The target is the UPF0102 protein ACIAD1132.

Target sequence: MPDMKPVQDIHAHHLGKWAENQALNILQANGFKLVIRNFHSRVGEIDLIVAKADELIFVEVKARTLGSYAAANEVLLVSQQRKIIKTAQYFLNRYPDYQQFYCRFDVICFDFPHKIAKTVQQDFSKLRYDQQWIENAFTL

Starting nanobody, numbered sequentially along the chain: EVQLVESGGGQVETGGSLRLSCQASGSEPPIIAEAWFRQRPGKEREFVATINVRTGRPTYGSSVKGRFTISRDNAKSTVYLQMNSLKPEDTAVYYCYAQLPGQNSWGQGTQVTVSS

Modelled complex:
Amino acid sequence: MPDMKPVQDIHAHHLGKWAENQALNILQANGFKLVIRNFHSRVGEIDLIVAKADELIFVEVKARTLGSYAAANEVLLVSQQRKIIKTAQYFLNRYPDYQQFYCRFDVICFDFPHKIAKTVQQDFSKLRYDQQWIENAFTL
Amino acid sequence: EVQLVESGGGQVETGGSLRLSCQASGSEPPIIAEAWFRQRPGKEREFVATINVRTGRPTYGSSVKGRFTISRDNAKSTVYLQMNSLKPEDTAVYYCYAQLPGQNSWGQGTQVTVSS
């Protein structure tokens, strides 16, 4: 039988959007300013690009409902890292003023230790979750 | 666990001033940074200002820089937002935010209304 209806996609979209917003709040509270979010290239996407002084950070945001910290570094496969790196190179080519910045790749993870109810009105901020900001999660 | 309580909201005319306070309480780990965010009617929550607790260094959103000042009284565990030269577009619910190791905390918000 062909694919199921995208009800689960709506749920994952809401959690992903929530996680991106939380990650941006964290970055801003640490003095980073948003440069662009959801930057697309033909080979990939970067969730958040932020800057502080002469640092430019390409941030991937992950939210998981059954993850553990041991699995967090396995979630970002080498092939996904390569796509993010190529997309960052596209960004720097398009916005050359940032080519002189010190660049790095970070991951911000939100791990929910329980399954999340499948309601559209779930307030993820009221649920328990673990948050981790992994600086320099991978290199060029 | 840290609890944040905002106060000082209210109604003020354009060009006026307000001072918001956010008192932190609880038994848990040292706050790294405290910030103010706001949500204007029909808009997403947006960054206003942050202060690093150790260094006292502030950072401001572009729409409020030069008009708002963030400060902290470490003895009282209270962060302040002095809002000067208020404009109608500053009308919003203002939320206090604290970053701790591995977690975040939000206040319930305080309404600021700037009338023409």

All structures and binding effects described here are model predictions, not experimental findings.

The first mutant changes binder alanine 35 to leucine in CDR1 and threonine 50 to aspartate in CDR2. In terms of binding the target, the pair is predicted to make the binder far inferior to the starting design. Originally, Ala35 grazes target Ala29, while Thr50 rests against that residue and hydrogen bonds to its backbone. The mutant cannot be placed reliably on the target. Added bulk or charge could be responsible, and both replacements are dropped.

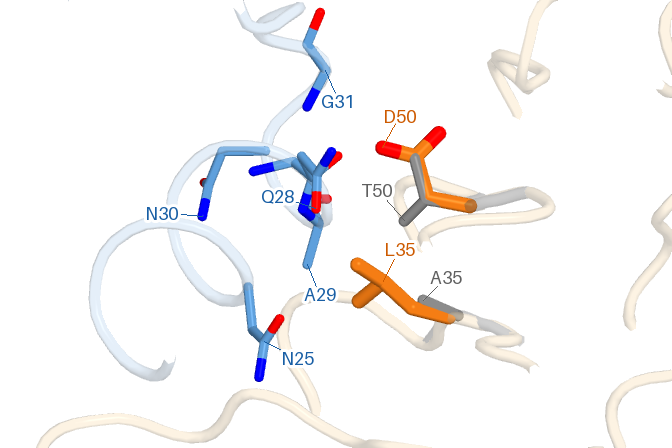
Alanine 35 to leucine and threonine 50 to aspartate, overlaid on the earlier pose near target Gln28 and Ala29, with old side chains gray, new ones orange and target residues blue. Each close-up shows one of several predicted models, with close polar atoms joined by dashes; the text counts only contacts that most of the models share.

Computationally, the binder carrying asparagine 104 to leucine in CDR3 binds much less favorably than the working design, still the starting sequence. Asn104 lies against target Ile26 and hydrogen bonds to target Gln131, whereas the mutant has no dependable binding position. Leucine is similar in size but nonpolar, which suggests that the amide matters.

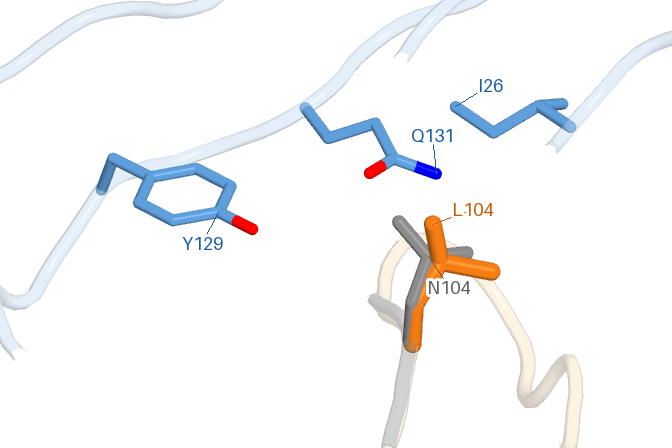
Asparagine 104 to leucine, overlaid on the earlier pose beside target Ile26, Tyr129 and Gln131.

With glutamine 99 to asparagine and asparagine 104 to valine, both in CDR3, predicted engagement of the target wanes sharply. Gln99 had hydrogen bonded to target Asn30, and Asn104 to target Gln131; now the placement is uncertain. Losing the amide at 104 may be enough to explain this, although the two effects cannot be separated.

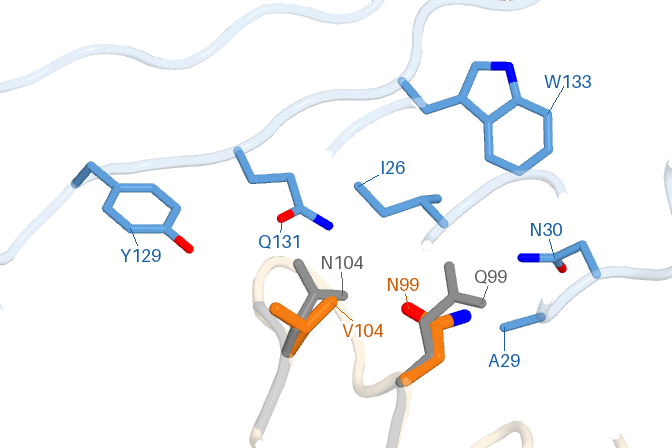
Glutamine 99 to asparagine and asparagine 104 to valine, overlaid on the earlier pose near target Ile26, Asn30 and Gln131.

Checked in silico, threonine 50 to serine looks like an upgrade. Serine keeps threonine's contact and backbone hydrogen bond with target Ala29, and also bonds to the backbone of target Gln28. Removing the methyl group plausibly lets the hydroxyl settle closer to this end of the target helix. The mutant becomes the working design.

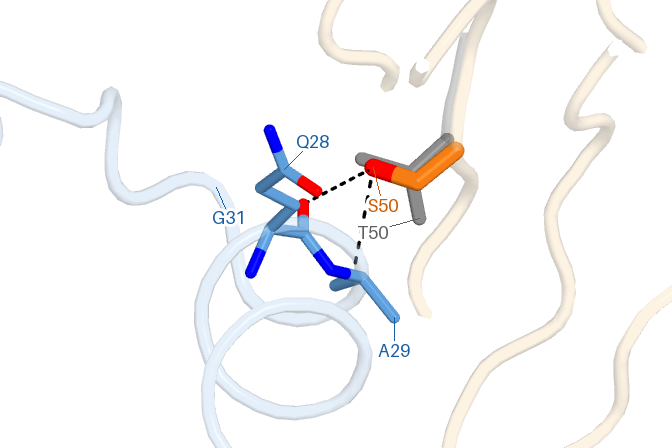
Threonine 50 to serine beside target Gln28, Ala29 and Gly31.

In this model, glycine 102 to arginine in CDR3 appears to leave the binder much better at binding the target. Glycine offers only a main-chain hydrogen bond to target Gln131. Arginine preserves it and adds a salt bridge to Asp130 on the same target strand. Nearby, binder Leu100 gains a backbone hydrogen bond with Gln131, and binder Gln103 reaches target Leu127 and Tyr129. The charge pairing seems to help seat the whole loop, and Arg102 is carried forward.

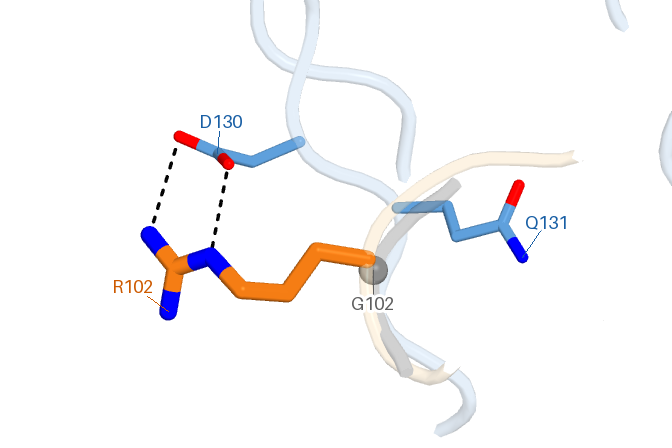
Glycine 102 to arginine beside target Asp130 and Gln131.

Changing arginine 102 to glycine together with glutamine 103 to serine presumably makes the binder far inferior to the working design in target binding. The salt bridge disappears, as do the contacts of Gln103 with target Leu127 and Tyr129, and both new residues merely brush target Gln131. Binder Gln99 and Leu100 also lose their hydrogen bonds. Given the previous mutant, removing the arginine is the likelier cause.

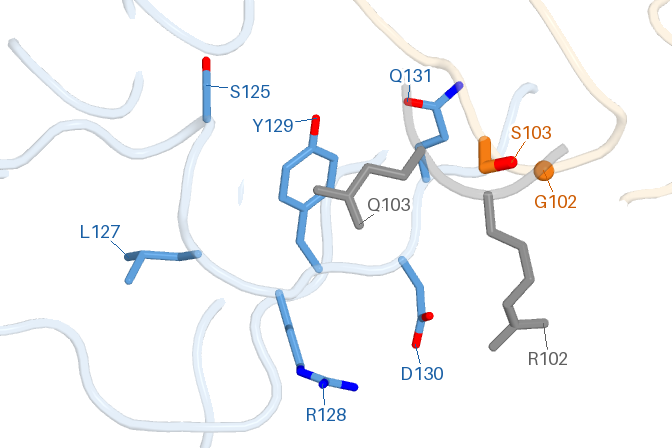
Arginine 102 to glycine and glutamine 103 to serine along target Leu127 to Gln131.

Computationally, the binder carrying threonine 59 to arginine in CDR2 binds unfavorably compared with the working design. Both residues lie against target Gly31, but arginine brings a positive charge close to target Lys52, and binder Ala33 loses touch with target Ala29. Repulsion is a reasonable inference: the side chain that suits an acidic neighbor at 102 meets a basic one here. Thr59 stays.

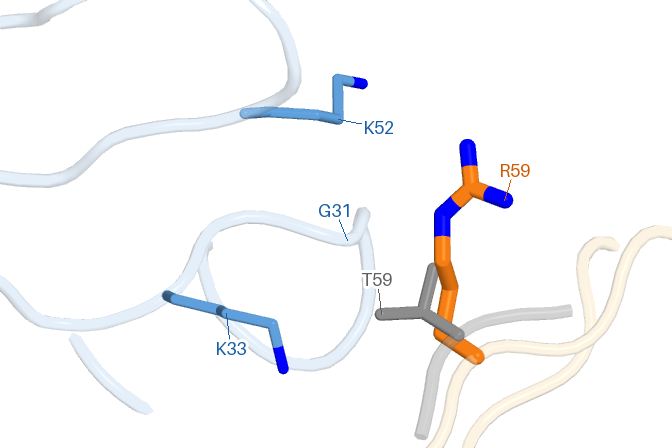
Threonine 59 to arginine near target Gly31, Lys33 and Lys52.

When CDR3 receives leucine 100 to isoleucine and arginine 102 to isoleucine, modelled engagement of the target falls steeply. The old residues made backbone hydrogen bonds with target Gln131, and Arg102 paired with target Asp130. Neither isoleucine holds a lasting contact, and the binder shifts position. Lost charge and the constraints that beta-branched side chains place on a loop may both contribute.

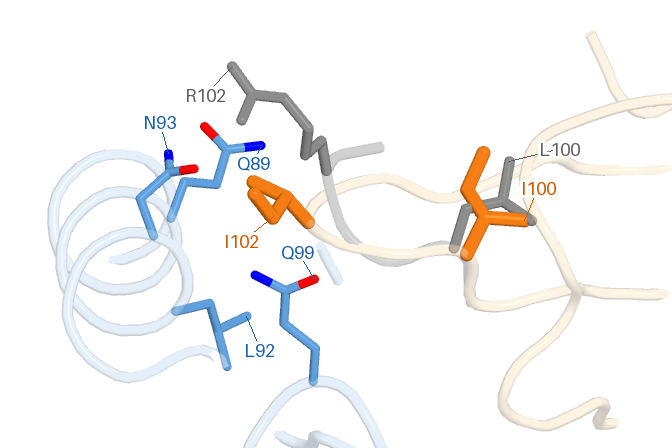
Leucine 100 to isoleucine and arginine 102 to isoleucine, with the old binder overlaid on the new pose near target Gln89, Leu92 and Asn93.

Tested in silico, glutamine 103 to threonine looks like an even trade. Glutamine hydrogen bonds to the backbone of target Leu127 and leans on target Tyr129. Threonine instead makes a backbone hydrogen bond with target Gln131, while binder Asn104 gains a bond to Tyr129. The new interactions may offset the old, and the working design keeps Gln103.

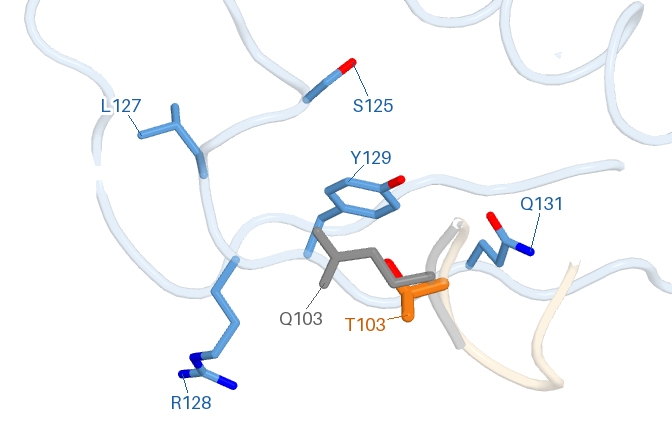
Glutamine 103 to threonine near target Leu127, Tyr129 and Gln131.

In this model, tyrosine 97 to methionine with arginine 102 to lysine, both in CDR3, leaves the binder no better or worse at binding. Tyr97 sits against target Asn25 and Ala29, which methionine only skims. Lysine keeps the main-chain bond to target Gln131 and touches target Asp130 without a salt bridge, while binder Asn104 gains a backbone bond to target Tyr129. A positive charge near Asp130 may suffice, though the replacements could mask each other. Neither is kept.

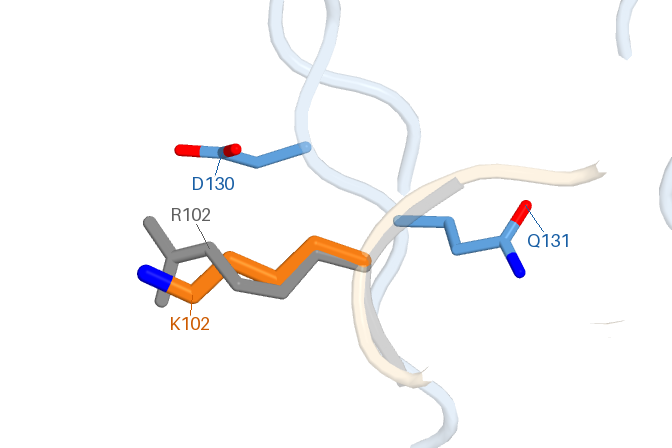
Arginine 102 to lysine beside target Asp130 and Gln131.

In terms of binding the target, glutamine 99 to serine is expected to put the binder on par with the working design. Serine hydrogen bonds to target Asn30 as glutamine does, and contact with target Ala29 passes from binder Ala33 to Ala35. A polar group seems to matter more here than length. Gln99 remains.

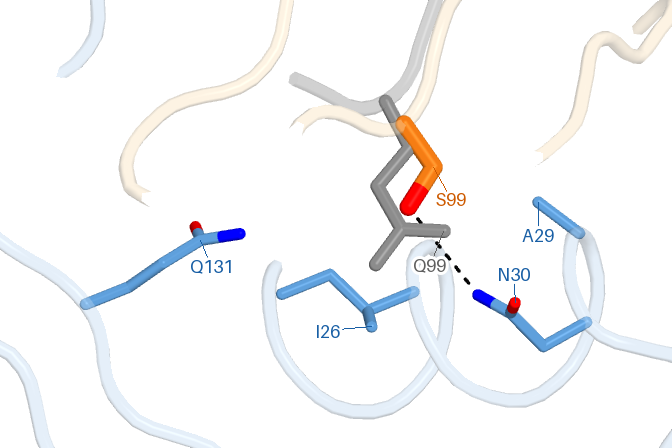
Glutamine 99 to serine near target Ile26, Ala29 and Asn30.

Computationally, the binder carrying serine 50 to glutamate binds far less favorably than the working design. Serine's hydrogen bonds to the backbone of target Gln28 and Ala29 are gone, and the binder adopts a different pose, with Glu50 against target Leu77, Val78 and Ser79. A long, negative side chain probably cannot fit near the carbonyl oxygens at the helix end, and its new contacts do not make up for the move.

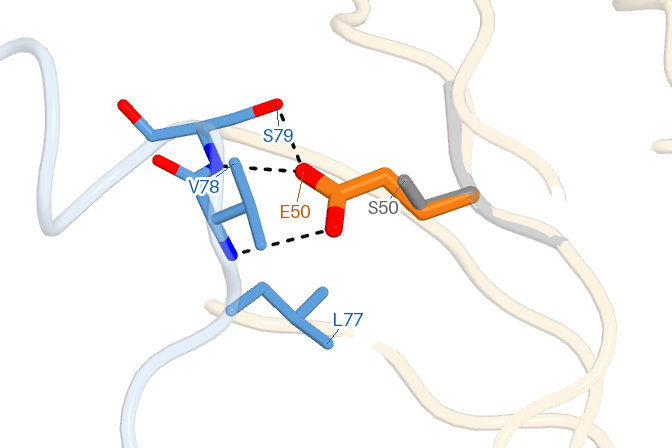
Serine 50 to glutamate, with the old binder overlaid on the new pose beside target Leu77, Val78 and Ser79.

With tyrosine 97 to phenylalanine and leucine 100 to methionine, predicted engagement of the target intensifies. Phenylalanine retains tyrosine's contacts with target Asn25 and Ala29 and adds target Ile26, while methionine keeps leucine's backbone bond to target Gln131. Binder Ala35 now meets Ala29, and binder Asn104 gains contact with Ile26 and a backbone bond to target Tyr129. A ring without a hydroxyl may better suit this partly nonpolar helix face, but neither replacement can be credited alone. Both enter the working design.

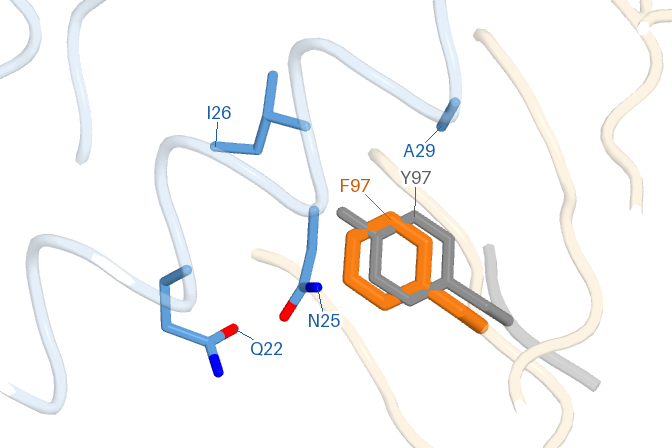
Tyrosine 97 to phenylalanine beside target Asn25, Ile26 and Ala29.

Checked in silico, alanine 33 to glycine in CDR1 looks like a downgrade. The alanine methyl group touches target Ala29, and glycine makes no persistent contact. Since the serine 99 mutant loses this contact without a predicted cost, glycine's extra flexibility may also be involved. Ala33 is retained.

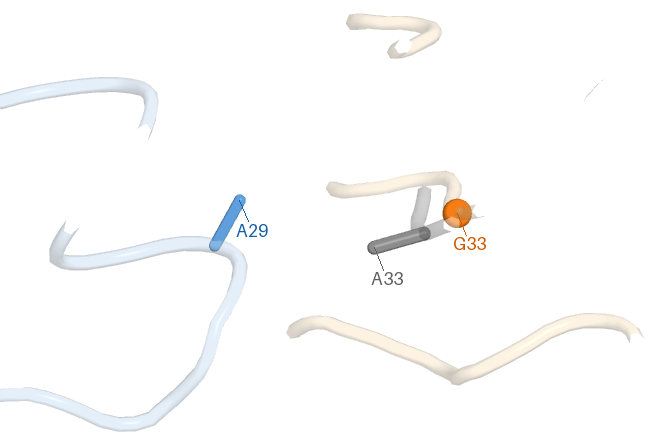
Alanine 33 to glycine opposite target Ala29.

In this model, glutamine 103 to phenylalanine appears to leave binding about where it was. The ring lies against target Tyr129, as glutamine does, but cannot supply the hydrogen bond to the backbone of target Leu127. As with threonine, that bond seems dispensable. The working design is unchanged.

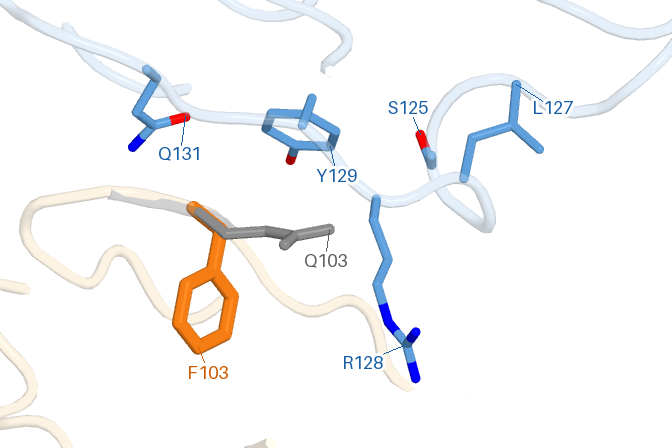
Glutamine 103 to phenylalanine near target Leu127 and Tyr129.

Glutamine 99 to serine, now made alongside Phe97 and Met100, presumably leaves the binder level with the working design in target binding. The hydrogen bond to target Asn30 survives, but glutamine's contact with target Ile26 does not. Binder Ala33 also parts from target Ala29, and binder Asn104 loses its backbone bond to target Tyr129. These losses carry no evident predicted cost, and Gln99 again stays.

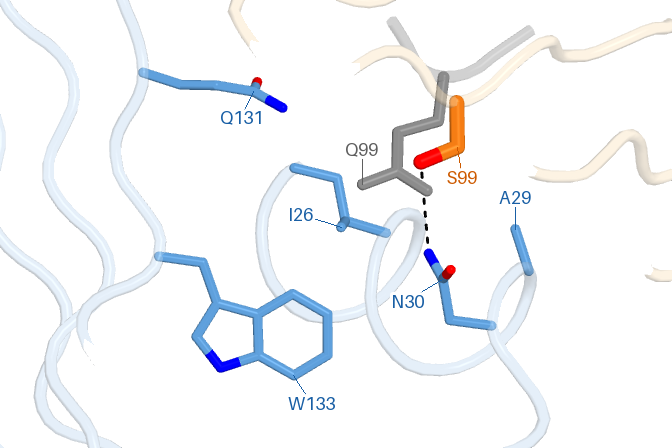
Glutamine 99 to serine near target Ile26, Asn30 and Gln131.

Computationally, the binder carrying serine 50 to isoleucine and asparagine 104 to leucine compares very unfavorably with the working design. Ser50 had hydrogen bonded to the backbone of target Ala29, and Asn104 to target Tyr129 and Gln131. With both side chains nonpolar, no trustworthy pose emerges. Leu104 alone had a similar effect earlier, so the part played by Ile50 is unknown.

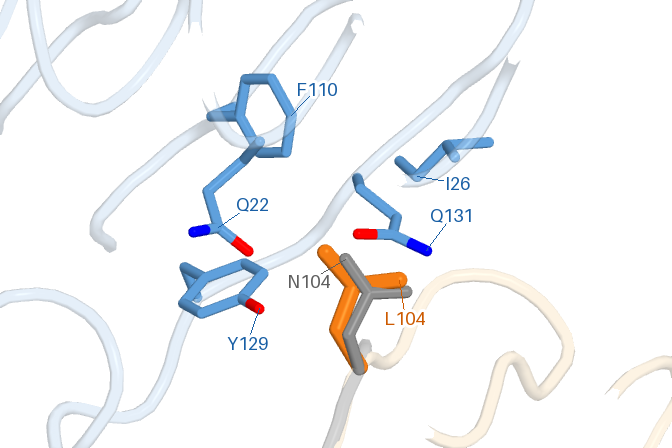
Asparagine 104 to leucine, overlaid on the earlier pose near target Ile26, Tyr129 and Gln131.

With alanine 33 to proline, predicted engagement of the target drops markedly. Proline does not maintain alanine's contact with target Ala29, and the losses spread: binder Phe97 leaves target Asn25, and binder Met100 and Asn104 lose backbone bonds to target Gln131 and Tyr129, respectively. Proline's rigid ring and missing amide hydrogen may distort the binder and disturb the neighboring CDR3. The replacement is dropped.

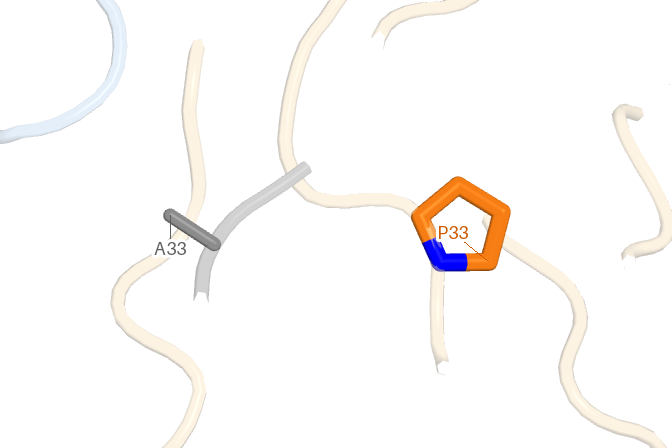
Alanine 33 to proline, with the old binder overlaid on the new pose and no target residue close enough to draw.

The best design overall combines threonine 50 to serine, tyrosine 97 to phenylalanine, leucine 100 to methionine and glycine 102 to arginine. It is predicted to bind far better than the starting nanobody, with a confidently modelled interface.

Final sequence: EVQLVESGGGQVETGGSLRLSCQASGSEPPIIAEAWFRQRPGKEREFVASINVRTGRPTYGSSVKGRFTISRDNAKSTVYLQMNSLKPEDTAVYYCFAQMPRQNSWGQGTQVTVSS

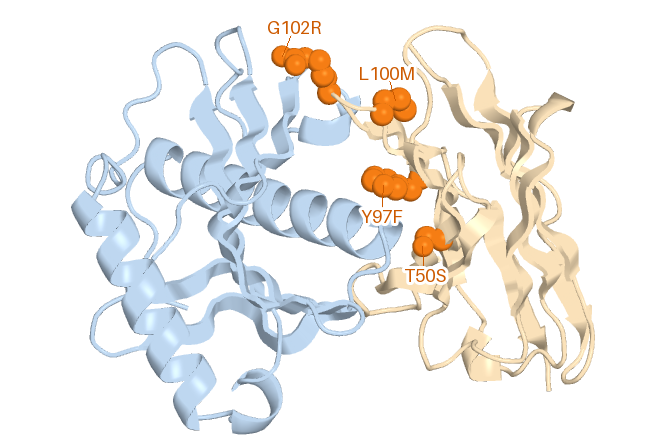
The final complex, with the target pale blue, the binder pale orange and the side chains that differ from the start as orange spheres.

The predictions favor a binder that covers the target helix from Gln22 to Asn30 while running CDR3 along target Tyr129 to Gln131. Against the helix, they favor aromatic side chains, supplied by Phe97 and the unvaried framework residues Phe37, Phe47 and Trp106. Close to target Ala29, the preference is for alanine at binder position 33 and a small hydroxyl side chain, best serine, at 50. Position 99 can reach target Asn30 with either glutamine or serine.

Along the strand, the predictions favor a positive residue at binder position 102 facing target Asp130, backbone hydrogen bonds from 100 and 102 to target Gln131, and asparagine at 104. Methionine at 100 is supported only together with Phe97, and position 103 accepts polar or aromatic residues. The features to avoid are a nonpolar side chain at 104, an acidic one at 50, loss of the charge at 102, arginine at 59 near target Lys52, and glycine or proline at 33.